Tuning a minibinder against a Sporocytophaga FabA/FabZ dehydratase

The surface covered by this binder was a largely hydrophobic patch, with helices and loops on one side and beta strands on the other. It belonged to the beta-hydroxyacyl-(acyl-carrier-protein) dehydratase, FabA/FabZ, from Sporocytophaga. All structures and effects on binding described here were computed, and none was measured.

Target sequence: MLQEKNFYKVQAVEPVTEGSLKVRVELNEKHKIFEGHFPGNPVVPGVCMVQMIKEMLSSVLEKELTLVTGDNLKFMNIVNPEVNKFLDFDINYKQLEDSVIKVNNTIFFEDKVFFKFSGTFK

Starting binder, 68 residues: QSVMEDTLFMIPSFNTFLRRNGGKFGKKLAREYIKDVKKIFAQGLSPREIMTKVLLLDQKYLDKFLAN

Predicted structure:
């Protein structure tokens, strides 16, 4: 898990309604994952953003989740952890048949949107 | 914006990440990653199926990278 490797830490979790939550994280800009990605301009890889979403959902639902489908993702702005140290996750999820969970997520901070993802986990 | 355009951006971004980190080990992972990407595209899958398989592949290689 990225959280266990000190890639990020959760600062706040706010359940909004059933199936909706907001999470604020602090990125570790000094994490070794950024040492070569890219010198002088570190960037959070897209797979790390999806992994963080999975880890947050797994924690809230108290079960280990696995990606079933990636339905859509959009790279709106690059996340540089030295400039974008804090991120907000707006996570909407719904349990479907056969323990499948549909997710829609926006990653943003203040008025800047970085990443959008929709998919399913189980 | 299409599912395929975002997937085609994600692949070179993650390949570059693997190549530039972890020295010789990272470069080995990047070569293996590209071979696996080619296998995904050879299957005649829909754009959504390709995105899903690339996400799973990226997770697999991220786990390999972090384990060392």

The binder laid its first and third helices across the patch. Each trial mutated the incumbent, meaning the best binder so far, and the target never changed.

The first trial, p.Val3His, replaced a first-helix valine that grazed target Asp71 and Asn72. The bottom line was poorer predicted binding. The variant could not be placed with confidence, and so marginal a contact offered little explanation.

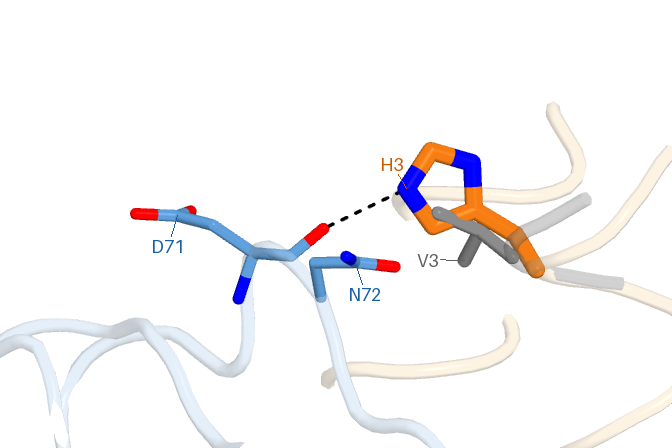
The p.Val3His site, with the old side chain gray, the new one orange, and target Asp71 and Asn72 blue. In every panel, a dashed line is a polar contact in that particular model; the text follows the consensus of the predictions, so the two can differ.

Next came p.Ser13Ala/p.Phe17Tyr/p.Arg48Ser/p.Asp58Thr. In the binder's first helix, Ser13 had no steady partner and Phe17 lay against target Ile33 and Pro45. In its third, Arg48 formed a salt bridge with target Asp71 and Asp58 touched target Val47. The computed verdict was a greatly impaired binder. No reliable pose emerged. A hydroxyl may have been unwelcome among the nonpolar neighbors of position 17, but any of the mutations could have contributed.

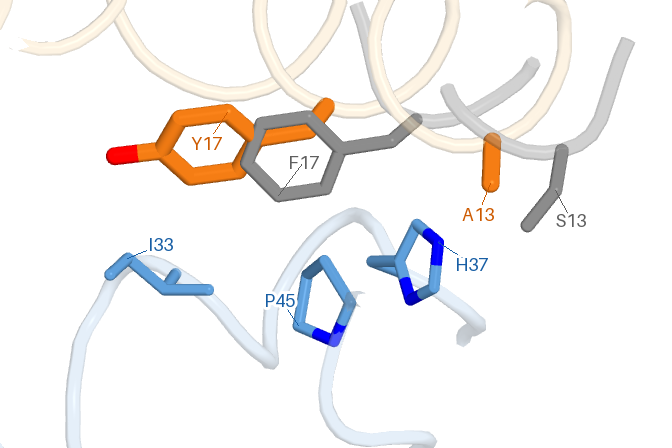
The p.Phe17Tyr and p.Ser13Ala sites with target Ile33, His37 and Pro45.

In p.Met10Phe/p.Arg48His/p.Leu62His/p.Leu66Glu, the same arginine changed along with a methionine resting on target Leu73 and Phe75. Binder Leu62 had covered target Val47 and Cys48, and binder Leu66 had met target Lys5. This was predicted to be a far weaker hit than the incumbent. Its placement was uncertain, plausibly because polar groups had replaced packing leucines and a rigid ring had replaced a flexible chain.

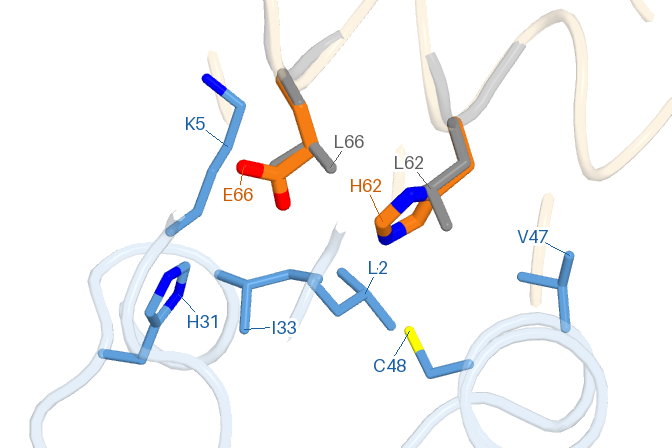
The p.Leu62His and p.Leu66Glu sites, laid onto the earlier design's pose, near target Lys5, Ile33, Val47 and Cys48.

The fourth trial was p.Asp6Gln/p.Thr52Ser/p.Leu55Glu/p.Asn68Phe. The aspartate had touched target Leu73, the threonine had met target Thr69 and hydrogen-bonded to the Gly70 backbone, the leucine had sat on target Leu67 and Leu73, and the terminal asparagine had brushed target Lys32. With these changes, the binder was expected to bind far less avidly. It found no convincing pose, and I suspect the cost of burying a carboxylate between two leucines.

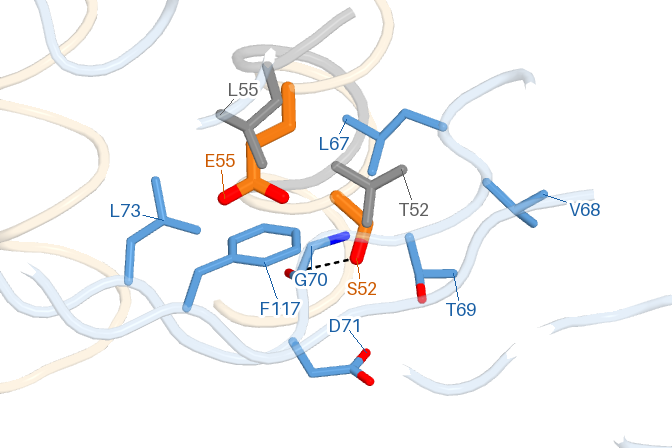
The p.Leu55Glu and p.Thr52Ser sites with target Leu67, Thr69, Gly70 and Leu73.

The fifth trial, p.Arg48Lys, changed only the arginine paired with target Asp71. It came down to much improved predicted binding, and the variant became the incumbent. The lysine only skimmed target Gly70 and Asp71, while binder Asn21 gained contact with target Phe34, and binder Leu66 with target Ile33. The salt bridge was evidently dispensable. Losing the bulky guanidinium may have let the binder settle better, though the local contacts did not explain so large a gain.

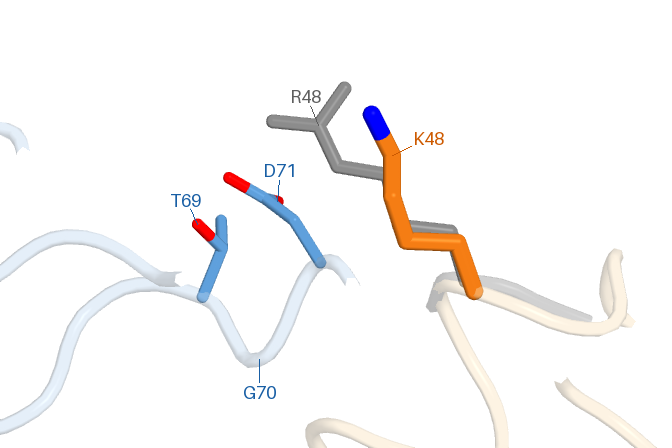
The p.Arg48Lys site with target Thr69, Gly70 and Asp71.

On that background, p.Phe17His/p.Leu56Glu replaced a ring lying on target Ile33, Phe34 and Pro45 and a leucine lying on target Leu67. The prediction was a severely impaired binder. The histidine touched target Val43 and Pro45 and bonded to the Val43 backbone, but the glutamate hardly reached Leu67. Binder Asn21 gained hydrogen bonds, and binder Leu66 lost its packing. New polar contacts apparently could not repay the lost hydrophobic burial.

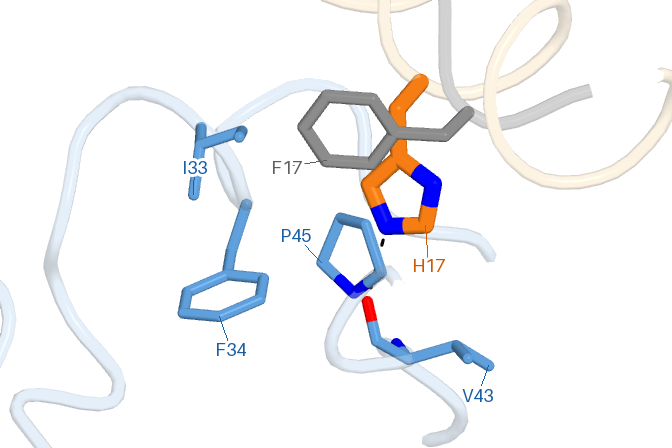
The p.Phe17His site with target Ile33, Phe34, Val43 and Pro45.

The seventh trial was p.Asp6Asn/p.Met51Lys/p.Leu55Tyr/p.Leu56Gln. The aspartate now lay along target Leu73 to Phe75, bonding to the Phe75 backbone. The methionine covered target Gly70, Asn72 and Leu73, both leucines met target Leu67, and the first also met Leu73. The variant was modelled as a much weaker hit than the incumbent. No dependable pose resulted, probably because the hydrophobic face of the third helix had acquired charged and polar groups.

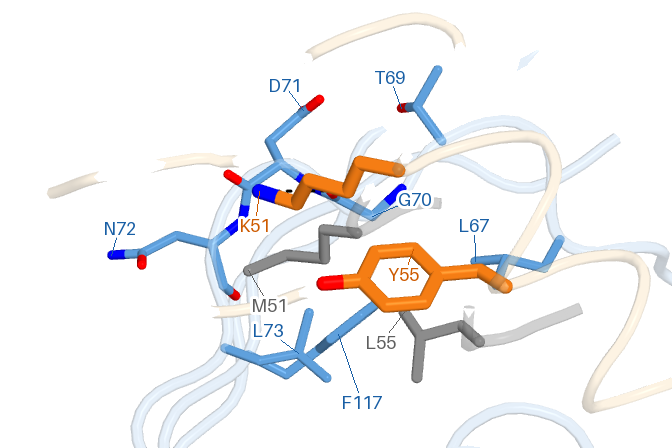
The p.Leu55Tyr and p.Met51Lys sites with target Leu67, Gly70, Asn72, Leu73 and Phe117.

Then p.Asp6Asn/p.Ser13Thr/p.Thr52Asn/p.Asp58Glu altered that same aspartate, the unengaged serine, the threonine bonded to target Gly70 and the aspartate beside target Val47. So changed, the binder was predicted to bind more avidly, and all four mutations were carried forward. Binder Asn6 bonded to the target Leu73 backbone, Thr13 reached target Pro45, Asn52 kept the Gly70 bond and Glu58 stayed on Val47. Binder Gln59 also gained a hydrogen bond to target Gln51, though some packing was lost elsewhere. These modest changes may have refined the fit, but none could be credited alone.

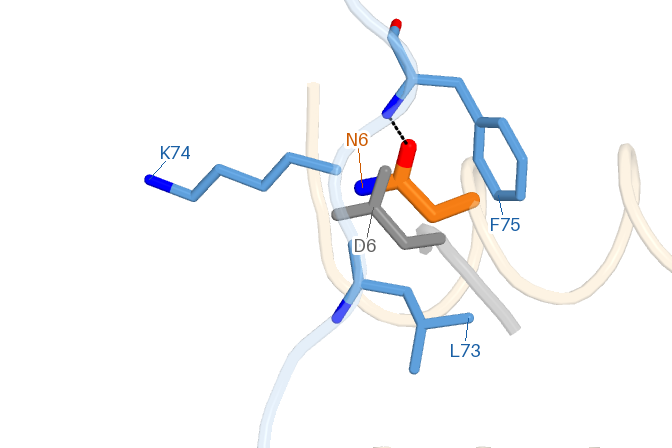
The p.Asp6Asn site with target Leu73, Lys74 and Phe75.

The ninth trial, p.Asn6Ser/p.Phe14Ser/p.Asn52Asp/p.Leu56Lys, replaced both backbone-bonding asparagines, a phenylalanine on target Val47 and the leucine on target Leu67. The upshot was far poorer predicted binding. With no trustworthy pose, I could only infer that lost nonpolar surface mattered, perhaps along with aspartate's inability to donate a side-chain hydrogen bond.

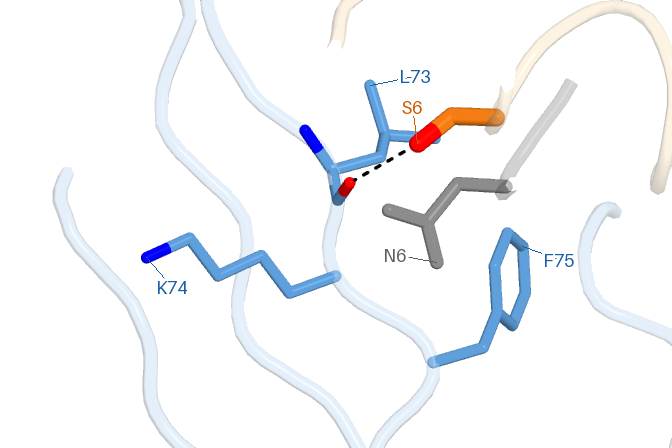
The p.Asn6Ser site with target Leu73, Lys74 and Phe75.

In p.Asn6Met/p.Arg20Trp, the asparagine had bonded to target Leu73 and touched Phe75, while the first-helix arginine had leaned on target Gly36. The computed verdict was a badly impaired binder. The methionine lay along target Leu73 to Phe75 without the hydrogen bond, and the tryptophan met target His37. Added hydrophobic bulk seemed a poor substitute for polar side chains next to target backbone.

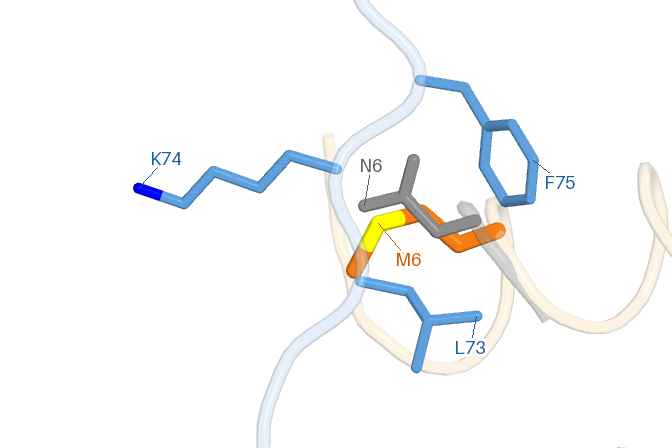
The p.Asn6Met site with target Leu73, Lys74 and Phe75.

The eleventh trial was p.Leu55Thr/p.Leu56Val. Both leucines touched target Leu67, and the first also reached target Val47 and Leu73. Against the incumbent, this was a far weaker predicted hit. The threonine met target Gly70 and Leu73 but lost Val47 and Leu67, while the valine touched target Leu67 and Thr69. Short, beta-branched side chains probably spanned the patch less well, and they also tend to suit helices less than leucine does.

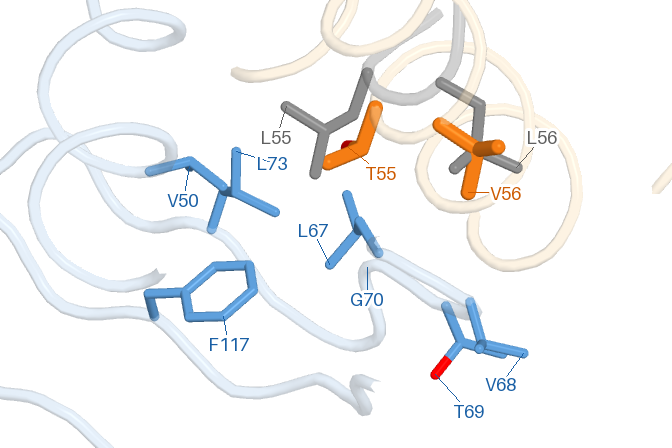
The p.Leu55Thr and p.Leu56Val sites with target Leu67, Thr69, Gly70 and Leu73.

Next, p.Arg20Glu/p.Asn52Arg changed the arginine on target Gly36 and the asparagine bonded to target Gly70. With this pair, the binder was expected to hold the target much less avidly. Binder Glu20 made a backbone-to-backbone bond with Gly36, and binder Arg52 exchanged the Gly70 bond for a salt bridge with target Asp71. The Gly70 bond may have been worth more than the charge pair, although the charge reversal at binder position 20 could also have been responsible.

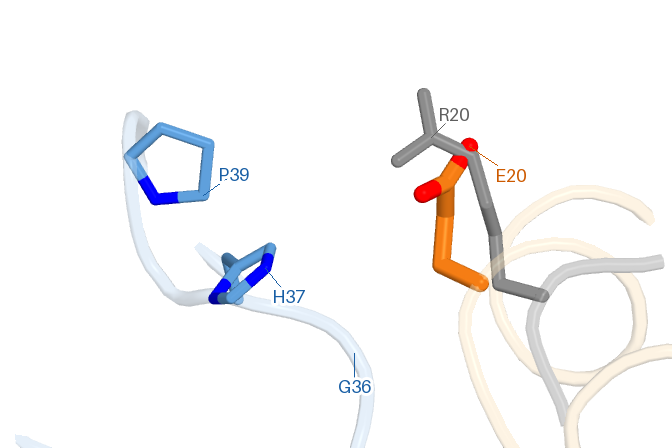
The p.Arg20Glu site with target Gly36, His37 and Pro39.

The thirteenth trial, p.Met10Val, changed just the methionine lying on target Leu73 and Phe75. The bottom line was much poorer computed binding. The variant had no well-defined position on the target, suggesting that methionine's reach and flexibility were needed here.

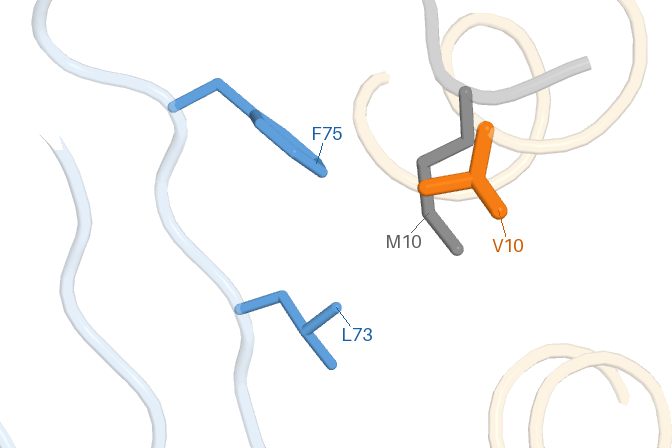
The p.Met10Val site with target Leu73 and Phe75.

In p.Thr7Ile/p.Phe17Trp, the first-helix threonine had no lasting target contact, and the phenylalanine sat against target Ile33, Pro45 and Cys48. The predicted verdict was an improved binder, which became the incumbent. The tryptophan kept those partners and the isoleucine remained unengaged. Binder Leu55 gained target Phe117, while binder Asn6 lost its bond to target Leu73. The larger ring plausibly filled the site better, though an indirect contribution from the isoleucine could not be excluded.

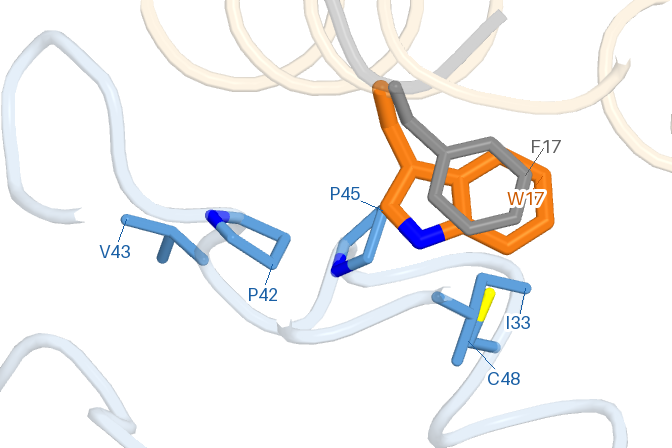
The p.Phe17Trp site with target Ile33, Val43, Pro45 and Cys48.

The fifteenth trial was p.Gln1His/p.Phe14Tyr/p.Glu58Asp/p.Gln59Glu. Binder Gln1 had bonded to the target Phe75 backbone, the phenylalanine had covered target Pro45 and Val47, and the glutamate had touched Val47. Binder Gln59 had bonded to target Gln51 and touched Leu67. This was modelled as a far weaker hit than the incumbent. The tyrosine and aspartate kept their predecessors' partners, but the histidine only brushed Phe75, and binder Glu59 traded the Gln51 bond for a salt bridge with target Lys54. Lost hydrogen bonds, with reduced packing by binder Phe9 and Thr13, may have outweighed that bridge.

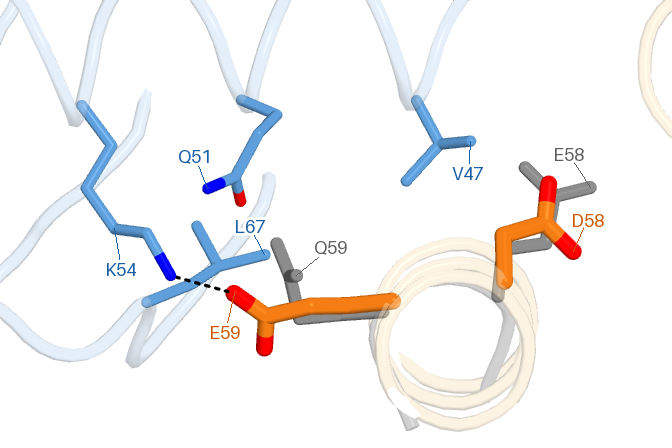
The p.Gln59Glu and p.Glu58Asp sites with target Val47, Gln51, Lys54 and Leu67.

In p.Phe9Ile/p.Asn21Val/p.Glu58Arg/p.Asn68Lys, the phenylalanine had rested on target Phe75 and Ile78, the loop asparagine on target Ile33 and the glutamate on target Val47, while the terminal asparagine had grazed target Lys5. With these mutations, the binder was predicted to bind far less avidly. Its pose was unresolved, so loss of the aromatic packing was only one candidate cause.

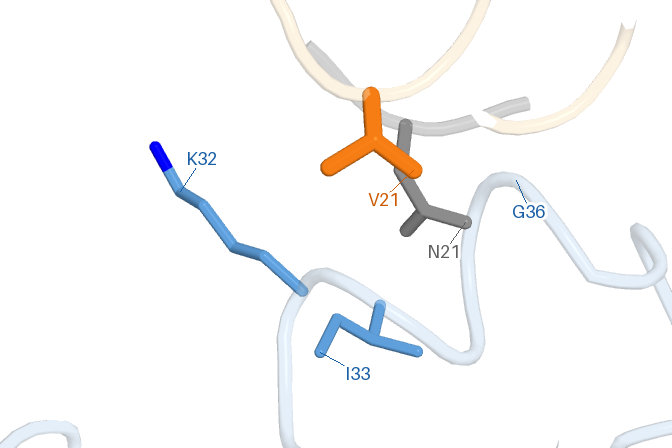
The p.Asn21Val site with target Lys32, Ile33 and Gly36.

The best design overall came from the fourteenth trial and carried p.Asp6Asn/p.Thr7Ile/p.Ser13Thr/p.Phe17Trp/p.Arg48Lys/p.Thr52Asn/p.Asp58Glu. It was predicted to bind far better than the start, with a confidently modelled interface.

Final binder: QSVMENILFMIPTFNTWLRRNGGKFGKKLAREYIKDVKKIFAQGLSPKEIMNKVLLLEQKYLDKFLAN

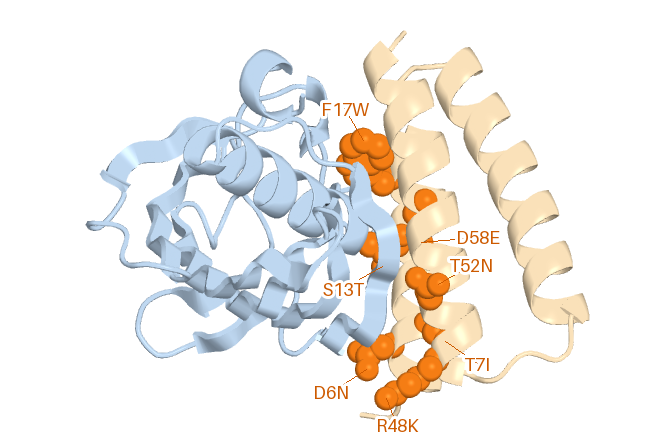
The final complex, with the target pale blue, the binder pale orange and side chains that differ from the start as orange spheres.

For this target, the predictions favored two helices presenting large nonpolar side chains. The binder's first helix supplied Phe9 and a long, flexible Met10 over target Phe75, Thr13 and Phe14 by target Pro45, and a large aromatic at 17 against target Ile33, Pro45 and Cys48. Its third supplied Met51, Leu55 and Leu56 over target Leu67 and Leu73, Leu62 over target Val47, and Leu66 by target Lys5. Around that core, the predictions favored neutral amides: binder Gln1, Asn6 and Asn52 bonding to the target's strand backbone, and binder Gln59 to target Gln51. Lysine was preferred to arginine at binder position 48, and the best design kept glutamate at 58.

The predictions argued against shortening binder Met10, putting small or polar side chains in the hydrophobic core, and giving up hydrogen bonds for salt bridges to target Asp71 or Lys54. Among these preferences, those at binder positions 10 and 48 rested on single mutations, while the rest were inferred from combined changes and modelled contacts.